# Side-chain substitutions in a minibinder against a Hemophilus-specific protein

The surface that this binder covers on its target, a Hemophilus-specific protein from Pasteurellaceae, is built mainly from strands and loops. It is rich in acidic side chains, with aromatic and aliphatic residues set among them. The binder is a helical miniprotein of 93 residues. All structures and outcomes described here come from computational prediction, and none has been measured.

Target sequence: MSNYVKTELSEQFRIVAVEFDLEDNRIFELGERINAEYEVAYMNGYNWAAFLRAYLSIYRPSLLELLEEDPEAECYYVTYPLSEKSKEKARELKNIIVYLVENEDEILNFIGEHIDNIEWD

Starting binder sequence: SVMARFPKRMQRRVGRIQLWLERLEDRALARELGEKAAVMVGIALKAVDYRKLQLEARGDPEKRLEYRAAIEPYSRQASRGMQALLDQAEAAL

A model of the two together, with the target as the first chain:
């Protein structure tokens, strides 16, 4: 069950959010395995945001449009302005995160290939 | 405003707990939870301050890692603490 990432709709704030919980044990352990391979990749929310920004810029650049990143150390958190298009973009981003979590080698290979292009802070 | 300095997720949590605390019939509980929330906001400010220092330490990998290590416990404590207070307030409605 991939309950470590969810989309949330807020009519009050007129946003669609994607919330990726880095404190889930599976995600925490994944981060530790990535960090074991790449010392710079501490894989807190700032690092996950940096990685995802680089990954999306290559494979799904449209998902970066109007995306506002506001990560915390324990959570990758991003928002789109509320719209039907944004609901679809949030769902696609969630699915990409699930795919990456389930395909750890793709994360490791991407970081190794693009380490200088990832703004780790 | 101080609130503008926080991550948006924390801003929304503060707003949500304020709404829940206004609705609680048990005013002593509401005061207790409100005081605890204020403590969590103070801890979150420490994380915000260290994040500012981390961003200002560009080009210094050792300082960058040092500030990241300082941010982690404060951010996690504030986030977990606020979520627990939200859960308590919601359960008491």
């Amino acid at each position: 069950m991939s309950n470590y990432v969810k989309t949330e709709l807020s009519e009050q704030f007129r946003i669609v959010a994607v919330e990726f919980d880095l404190e889930d044990n599976r995600i925490f352990e994944l981060g530790e395995r990535i960090n074991a391979e790449y010392e710079v990749a501490y894989m807190n929310g700032y690092n996950w945001a940096a990685f995802l920004r680089a990954y999306l810029s290559i494979y799904r650049p449209s998902l970066l449009e109007l995306l506002e990143e506001d990560p915390e150390a324990e959570c990758y958190y991003v928002t789109y302005p509320l719209s039907e298009k944004s609901k679809e973009k949030a769902r696609e981003l969630k699915n990409i995160i699930v795919y990456l979590v389930e395909n750890e080698d793709e994360i490791l290979n991407f970081i190794g290939e693009h380490i200088d292009n990832i703004e780790w802070d | 405003s101080v609130m503008a300095r926080f991550p948006k997720r924390m801003q929304r949590r503060v707003g949500r707990i304020q709404l829940w605390l206004e609705r609680l019939e048990d005013r002593a509980l509401a005061r207790e939870l409100g005081e605890k929330a204020a403590v969590m906001v103070g801890i979150a400010l420490k994380a915000v301050d260290y994040r500012k220092l981390q961003l200002e330490a560009r080009g210094d990998p050792e300082k960058r890692l040092e500030y990241r290590a300082a941010i982690e416990p404060y951010s996690r404590q504030a986030s977990r603490g606020m979520q627990a207070l939200l859960d308590q307030a919601e359960a008491a409605l």

In the starting model, binder helix 1 lies against target F13, I15 and Y77 and several acidic residues. Helix 2 touches target Y46, and helix 3 runs past target D121, Y42, E74 and E23. Each mutant is made from the running best, initially the starting design, and compared with it. Substitutions always refer to the binder.

1. K8L replaces a helix 1 lysine that forms a salt bridge with target E68 and rests against target D70, to which it also makes a backbone hydrogen bond. Predicted binding is essentially unchanged, and the starting design remains the running best. Leucine keeps the backbone bond and settles against target F13, I15 and Y77, while binder R64 loses its contact with target D121. The new nonpolar packing may roughly repay the lost interactions.

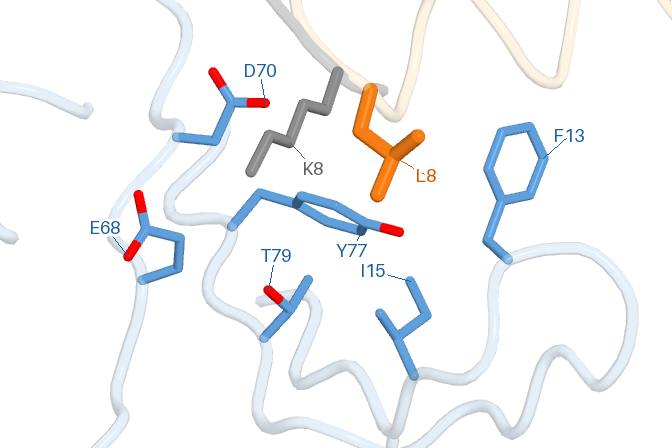
K8L, with the old side chain in gray, the new one in orange, and target F13, I15, E68, D70 and Y77 in blue. Dashes in these pictures mark polar contacts in a single prediction; some don't hold up in repeat predictions, and the text doesn't count them.

2. I71R+E72G alters adjacent residues in helix 3. Binder I71 grazes target Y46 and A73, while binder E72 hydrogen-bonds to target N44 and lies against A73. The pair is predicted to be highly deleterious and is not kept. No reliable arrangement of the complex emerges, so new contacts cannot be assigned. Glycine removes a hydrogen-bonding side chain and tends to loosen helices, and arginine may crowd the interface, but their effects cannot be separated.

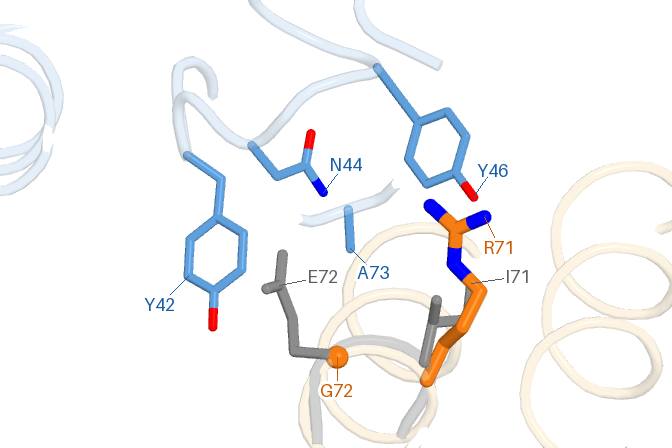
I71R+E72G overlaid on the earlier design's pose, with target Y42, N44, Y46 and A73.

3. R51A+R64I exchanges two arginines: R51 in helix 2 leans on target Y46, and R64 in helix 3 on target D121. Predicted binding is much weaker, so the starting design stands. The mutant cannot be placed on the target with confidence. Alanine is probably too short to reach the tyrosine, and the branched isoleucine may fit poorly, though either change could be responsible.

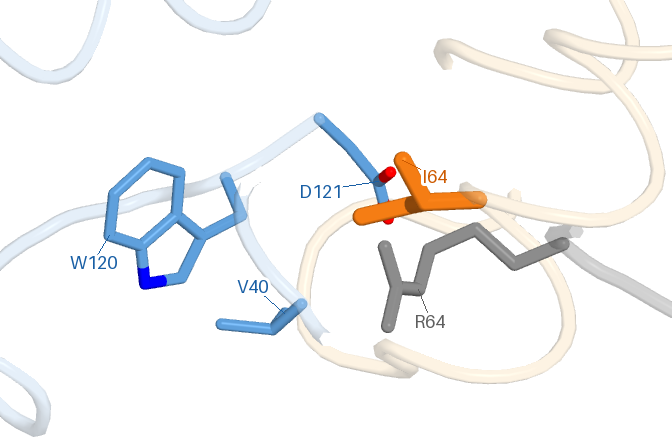
R64I overlaid on the earlier design's pose, with target V40, W120 and D121.

4. R64F changes only the arginine that lies against target D121. This substitution is expected to help greatly, and the mutant becomes the running best. Phenylalanine also rests on D121. Farther along helix 3, binder E72 switches its hydrogen bond from target N44 to Y42, and binder R76 gains packing against target E23. A rigid aromatic ring may seat the helix better than a flexible charged chain, even beside an acidic residue.

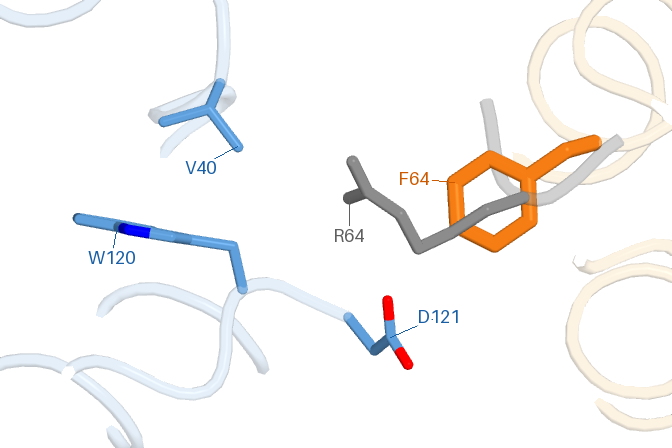
R64F with target V40, W120 and D121.

5. R9E+S79V involves helices 1 and 3. Binder R9 forms salt bridges with target E19, E72 and E74 and also contacts C75 and Y77, while binder S79 hydrogen-bonds to target E74. Predicted binding is sharply reduced, and the mutant is set aside. The model offers no dependable binding geometry. A negative charge among glutamates is likely to be repelled, although the loss of the serine hydroxyl may also contribute.

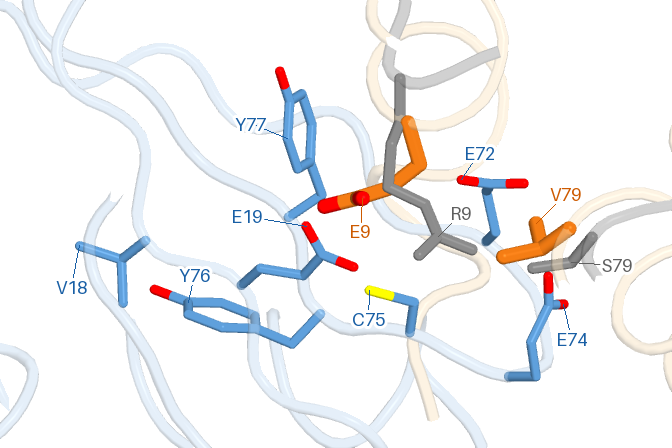
R9E+S79V overlaid on the earlier design's pose, with target E19, E72, E74, C75 and Y77.

6. R9N+R68F replaces the same salt-bridging arginine together with R68, which lies against target Y42 from helix 3. The combination is expected to hurt badly and is not carried forward. Its contacts are again uncertain. Asparagine is short and neutral, so it probably cannot bridge the target's glutamates, but the phenylalanine may carry a cost of its own.

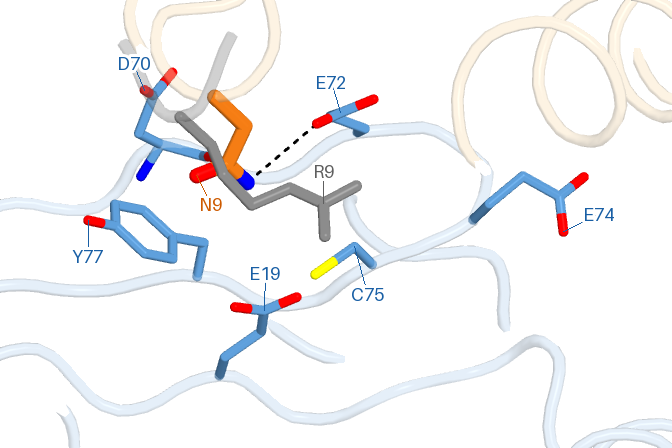
R9N with target E19, D70, E72, E74, C75 and Y77.

7. F64Q puts a polar amide in place of the ring resting on target D121. Predicted binding is far weaker, and F64 stays. Glutamine only brushes D121. Binder R58 gains a hydrogen bond to the D121 backbone, but binder E72 loses its hydrogen bond and packing with target Y42, and binder R12 loses its hydrogen bond to target Y77. This single substitution supports the inference that the ring steadies contacts well beyond its own.

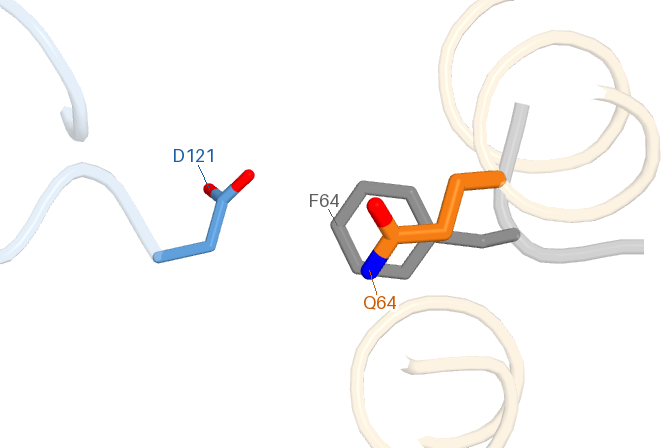
F64Q with target D121.

8. R16H+F64R changes a helix 1 arginine that forms a salt bridge with target E8, and returns the residue beside target D121 to arginine. The pair is predicted to be very harmful, leaving the running best as it is. Histidine finds no lasting partner, R64 hydrogen-bonds to the D121 backbone, and binder E72 again parts from target Y42. Since this undoes mutant 4, removing the ring could explain the decline without much contribution from R16H.

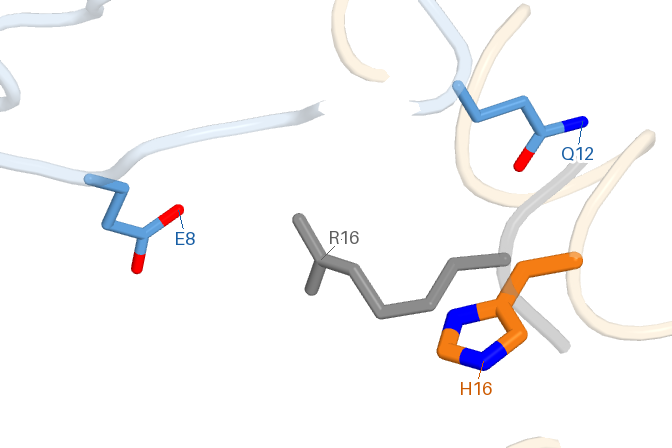
R16H with target E8 and Q12.

9. R9Q+R13L alters two helix 1 arginines. R9 pairs with target E19, E72 and E74, whereas R13 has no consistent target contact. Predicted binding is greatly reduced, and neither substitution is kept. The binder's position on the target is unresolved. Glutamine can form hydrogen bonds but lacks a positive charge. Mutants 5, 6 and 9 together suggest that the acidic cluster needs R9, although each includes a second change.

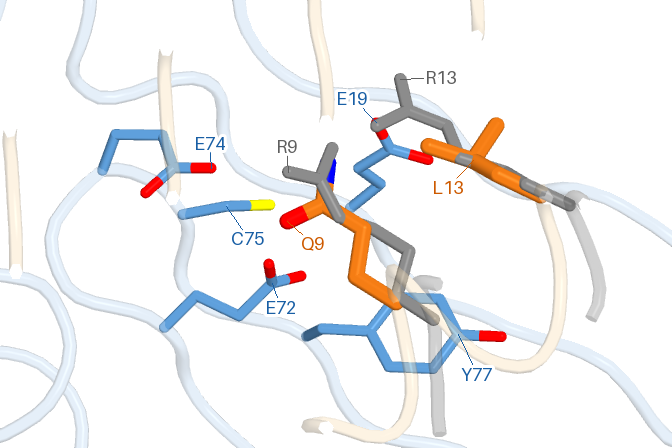
R9Q+R13L overlaid on the earlier design's pose, with target E19, E72, E74, C75 and Y77.

10. L19Q+F64K replaces a helix 1 leucine lying against target Q12 and the ring lying against target D121. The mutant is predicted to be strongly deleterious and is dropped. Glutamine makes only glancing contact with Q12. Lysine keeps the packing against D121 and adds a salt bridge, while the hydrogen bond from binder E72 moves from target Y42 back to N44. The new charge pair apparently cannot offset the loss of the ring, the leucine or both.

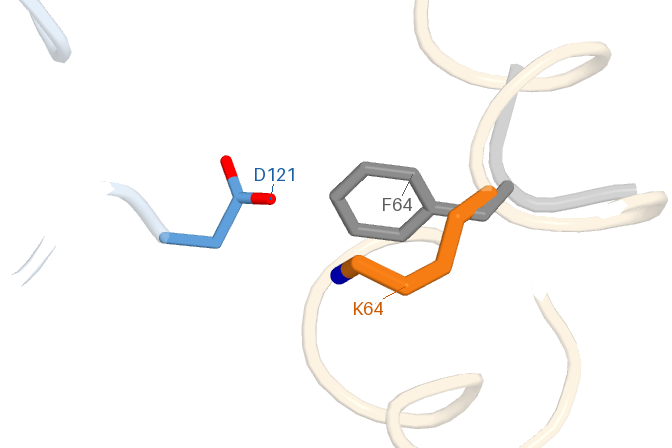
F64K with target D121.

11. R80W changes a helix 3 arginine that forms a salt bridge with target E23. The substitution is expected to hurt considerably, so R80 is retained. Tryptophan lies against E23 and hydrogen-bonds to it, but a neutral donor is probably a poor replacement for a positive charge here. Whether an aromatic residue suits an acidic neighbor seems to depend on the site.

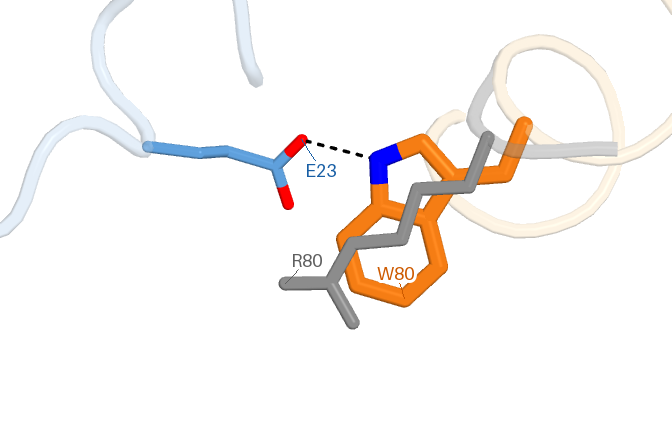
R80W with target E23.

12. F6L changes a residue in the loop before helix 1 that makes no persistent contact with the target. Predicted binding is improved, and this mutant becomes the running best. Leucine has no steady contact either, and the only other difference is that binder K8 stops packing against target E68. The contacts do not explain the gain.

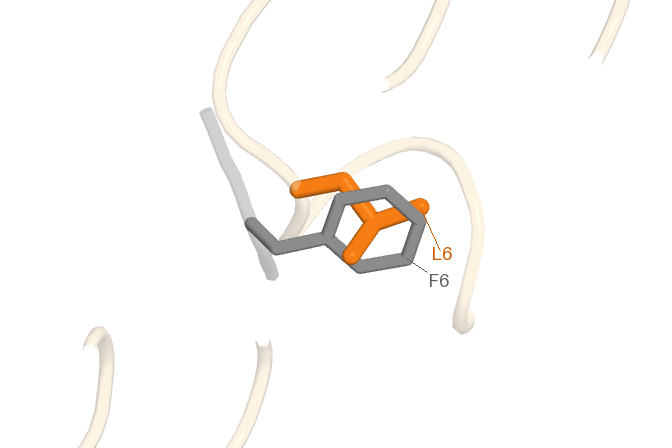
F6L, with no target residue near enough to be drawn.

13. R12E reverses the charge of a helix 1 residue that lies across target F13 and I15 and hydrogen-bonds to target Y77. The substitution is predicted to be neutral and is not adopted. Glutamate retains only the contact with F13. Position 12 therefore seems to depend little on positive charge or on the bond to Y77, perhaps because the carbon portion of either side chain can cover the target's ring.

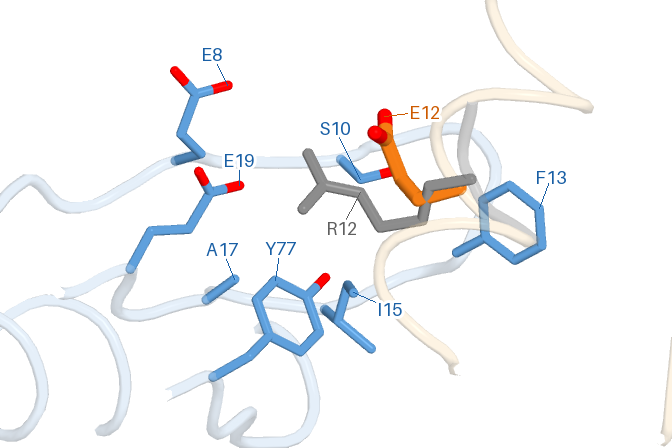
R12E with target E8, F13, I15, E19 and Y77.

14. A4P+R16Q combines a change at a loop alanine, which has no regular target partner, with one at the arginine paired with target E8. Predicted binding is about unchanged, and the running best stays the same. Proline makes no stable contact, and glutamine gives up the salt bridge and just reaches target Q12. That bridge appears dispensable, unless a benefit from proline conceals its loss.

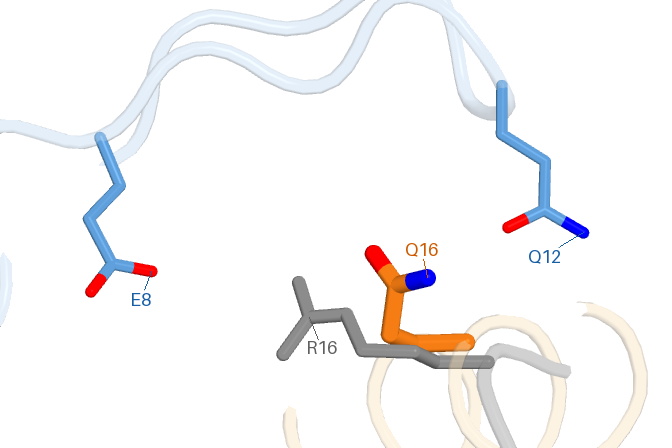
R16Q with target E8 and Q12.

15. I71V shortens a helix 3 side chain that lightly touches target Y46 and A73. It is predicted to be harmless but offers no clear gain, so I71 remains. Valine still skims A73, and binder K8 regains its packing against target E68. Removing one carbon from so marginal a contact probably changes little.

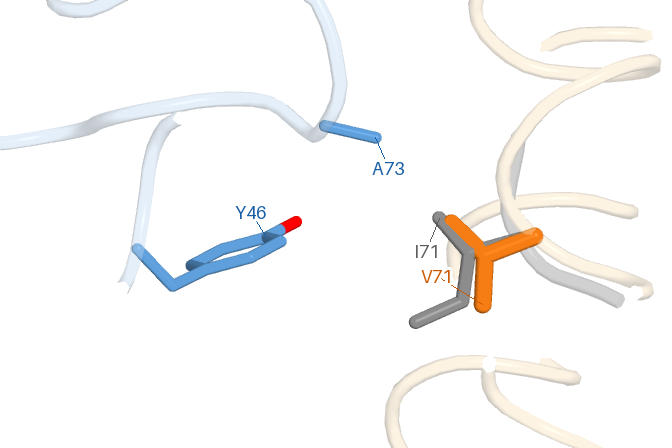
I71V with target Y46 and A73.

16. A4P+R12V changes the loop alanine, still without a steady partner, and the arginine that contacts target F13, I15 and Y77. Predicted binding is stronger, and both substitutions enter the running best. Proline has no lasting contact, while valine rests on target F13. Binder Q11 now also meets F13, binder R9 gains packing against target E19, and binder R13 forms a salt bridge with E19. In exchange, binder K8 loses its salt bridge with target E68, and R9 its packing against target E72. A compact nonpolar residue may let helix 1 settle differently, and proline may stiffen the preceding loop, but neither is tested alone.

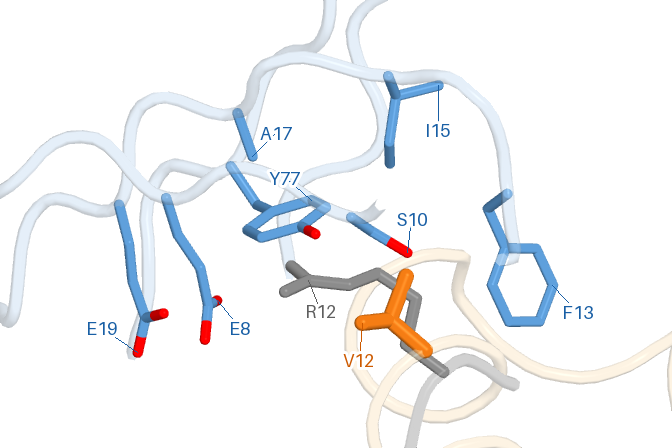
R12V with target E8, F13, I15, E19 and Y77.

The best design overall is mutant 16, which carries A4P+F6L+R12V+R64F. Its predicted binding is much stronger than that of the starting design, and its interface is modelled with confidence.

Final binder sequence: SVMPRLPKRMQVRVGRIQLWLERLEDRALARELGEKAAVMVGIALKAVDYRKLQLEARGDPEKFLEYRAAIEPYSRQASRGMQALLDQAEAAL

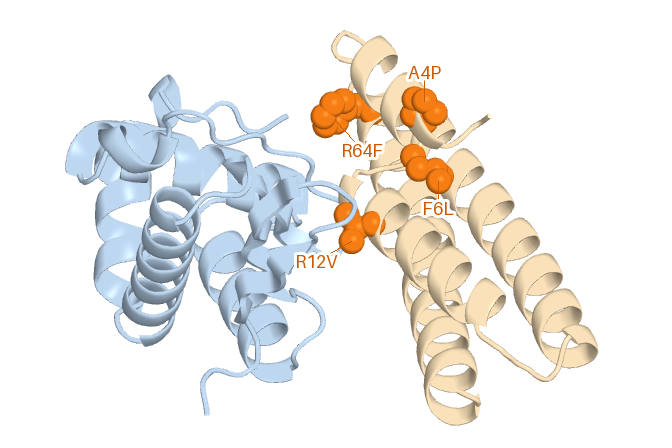
The final complex, with the target in pale blue, the binder in pale orange, and side chains that differ from the start as orange spheres.

Against this target, the predictions favor positive charge at particular acidic sites: binder R9 among target E19, E72 and E74, and binder R80 beside target E23. The evidence is most direct for R80, since R9 is only changed alongside other residues. They also favor phenylalanine at binder position 64 over arginine, glutamine and probably lysine. F64 is not among the final model's steady contacts, so its value may lie in positioning helix 3, where binder R68 and E72 meet target Y42 and binder S75 and S79 hydrogen-bond to target E74.

Near the binder's N-terminus, the predictions favor leucine at position 6, and proline at position 4 together with a compact valine at position 12 against target F13. Binder positions 8, 12 and probably 16 can do without positive charge, and position 71 accepts valine. The changes to avoid are removing the charge at binder position 9 or 80 and putting a flexible polar residue at position 64. The pairs I71R+E72G and R51A+R64I are also disfavored, which makes it prudent to keep binder E72 on target Y42 and binder R51 on target Y46.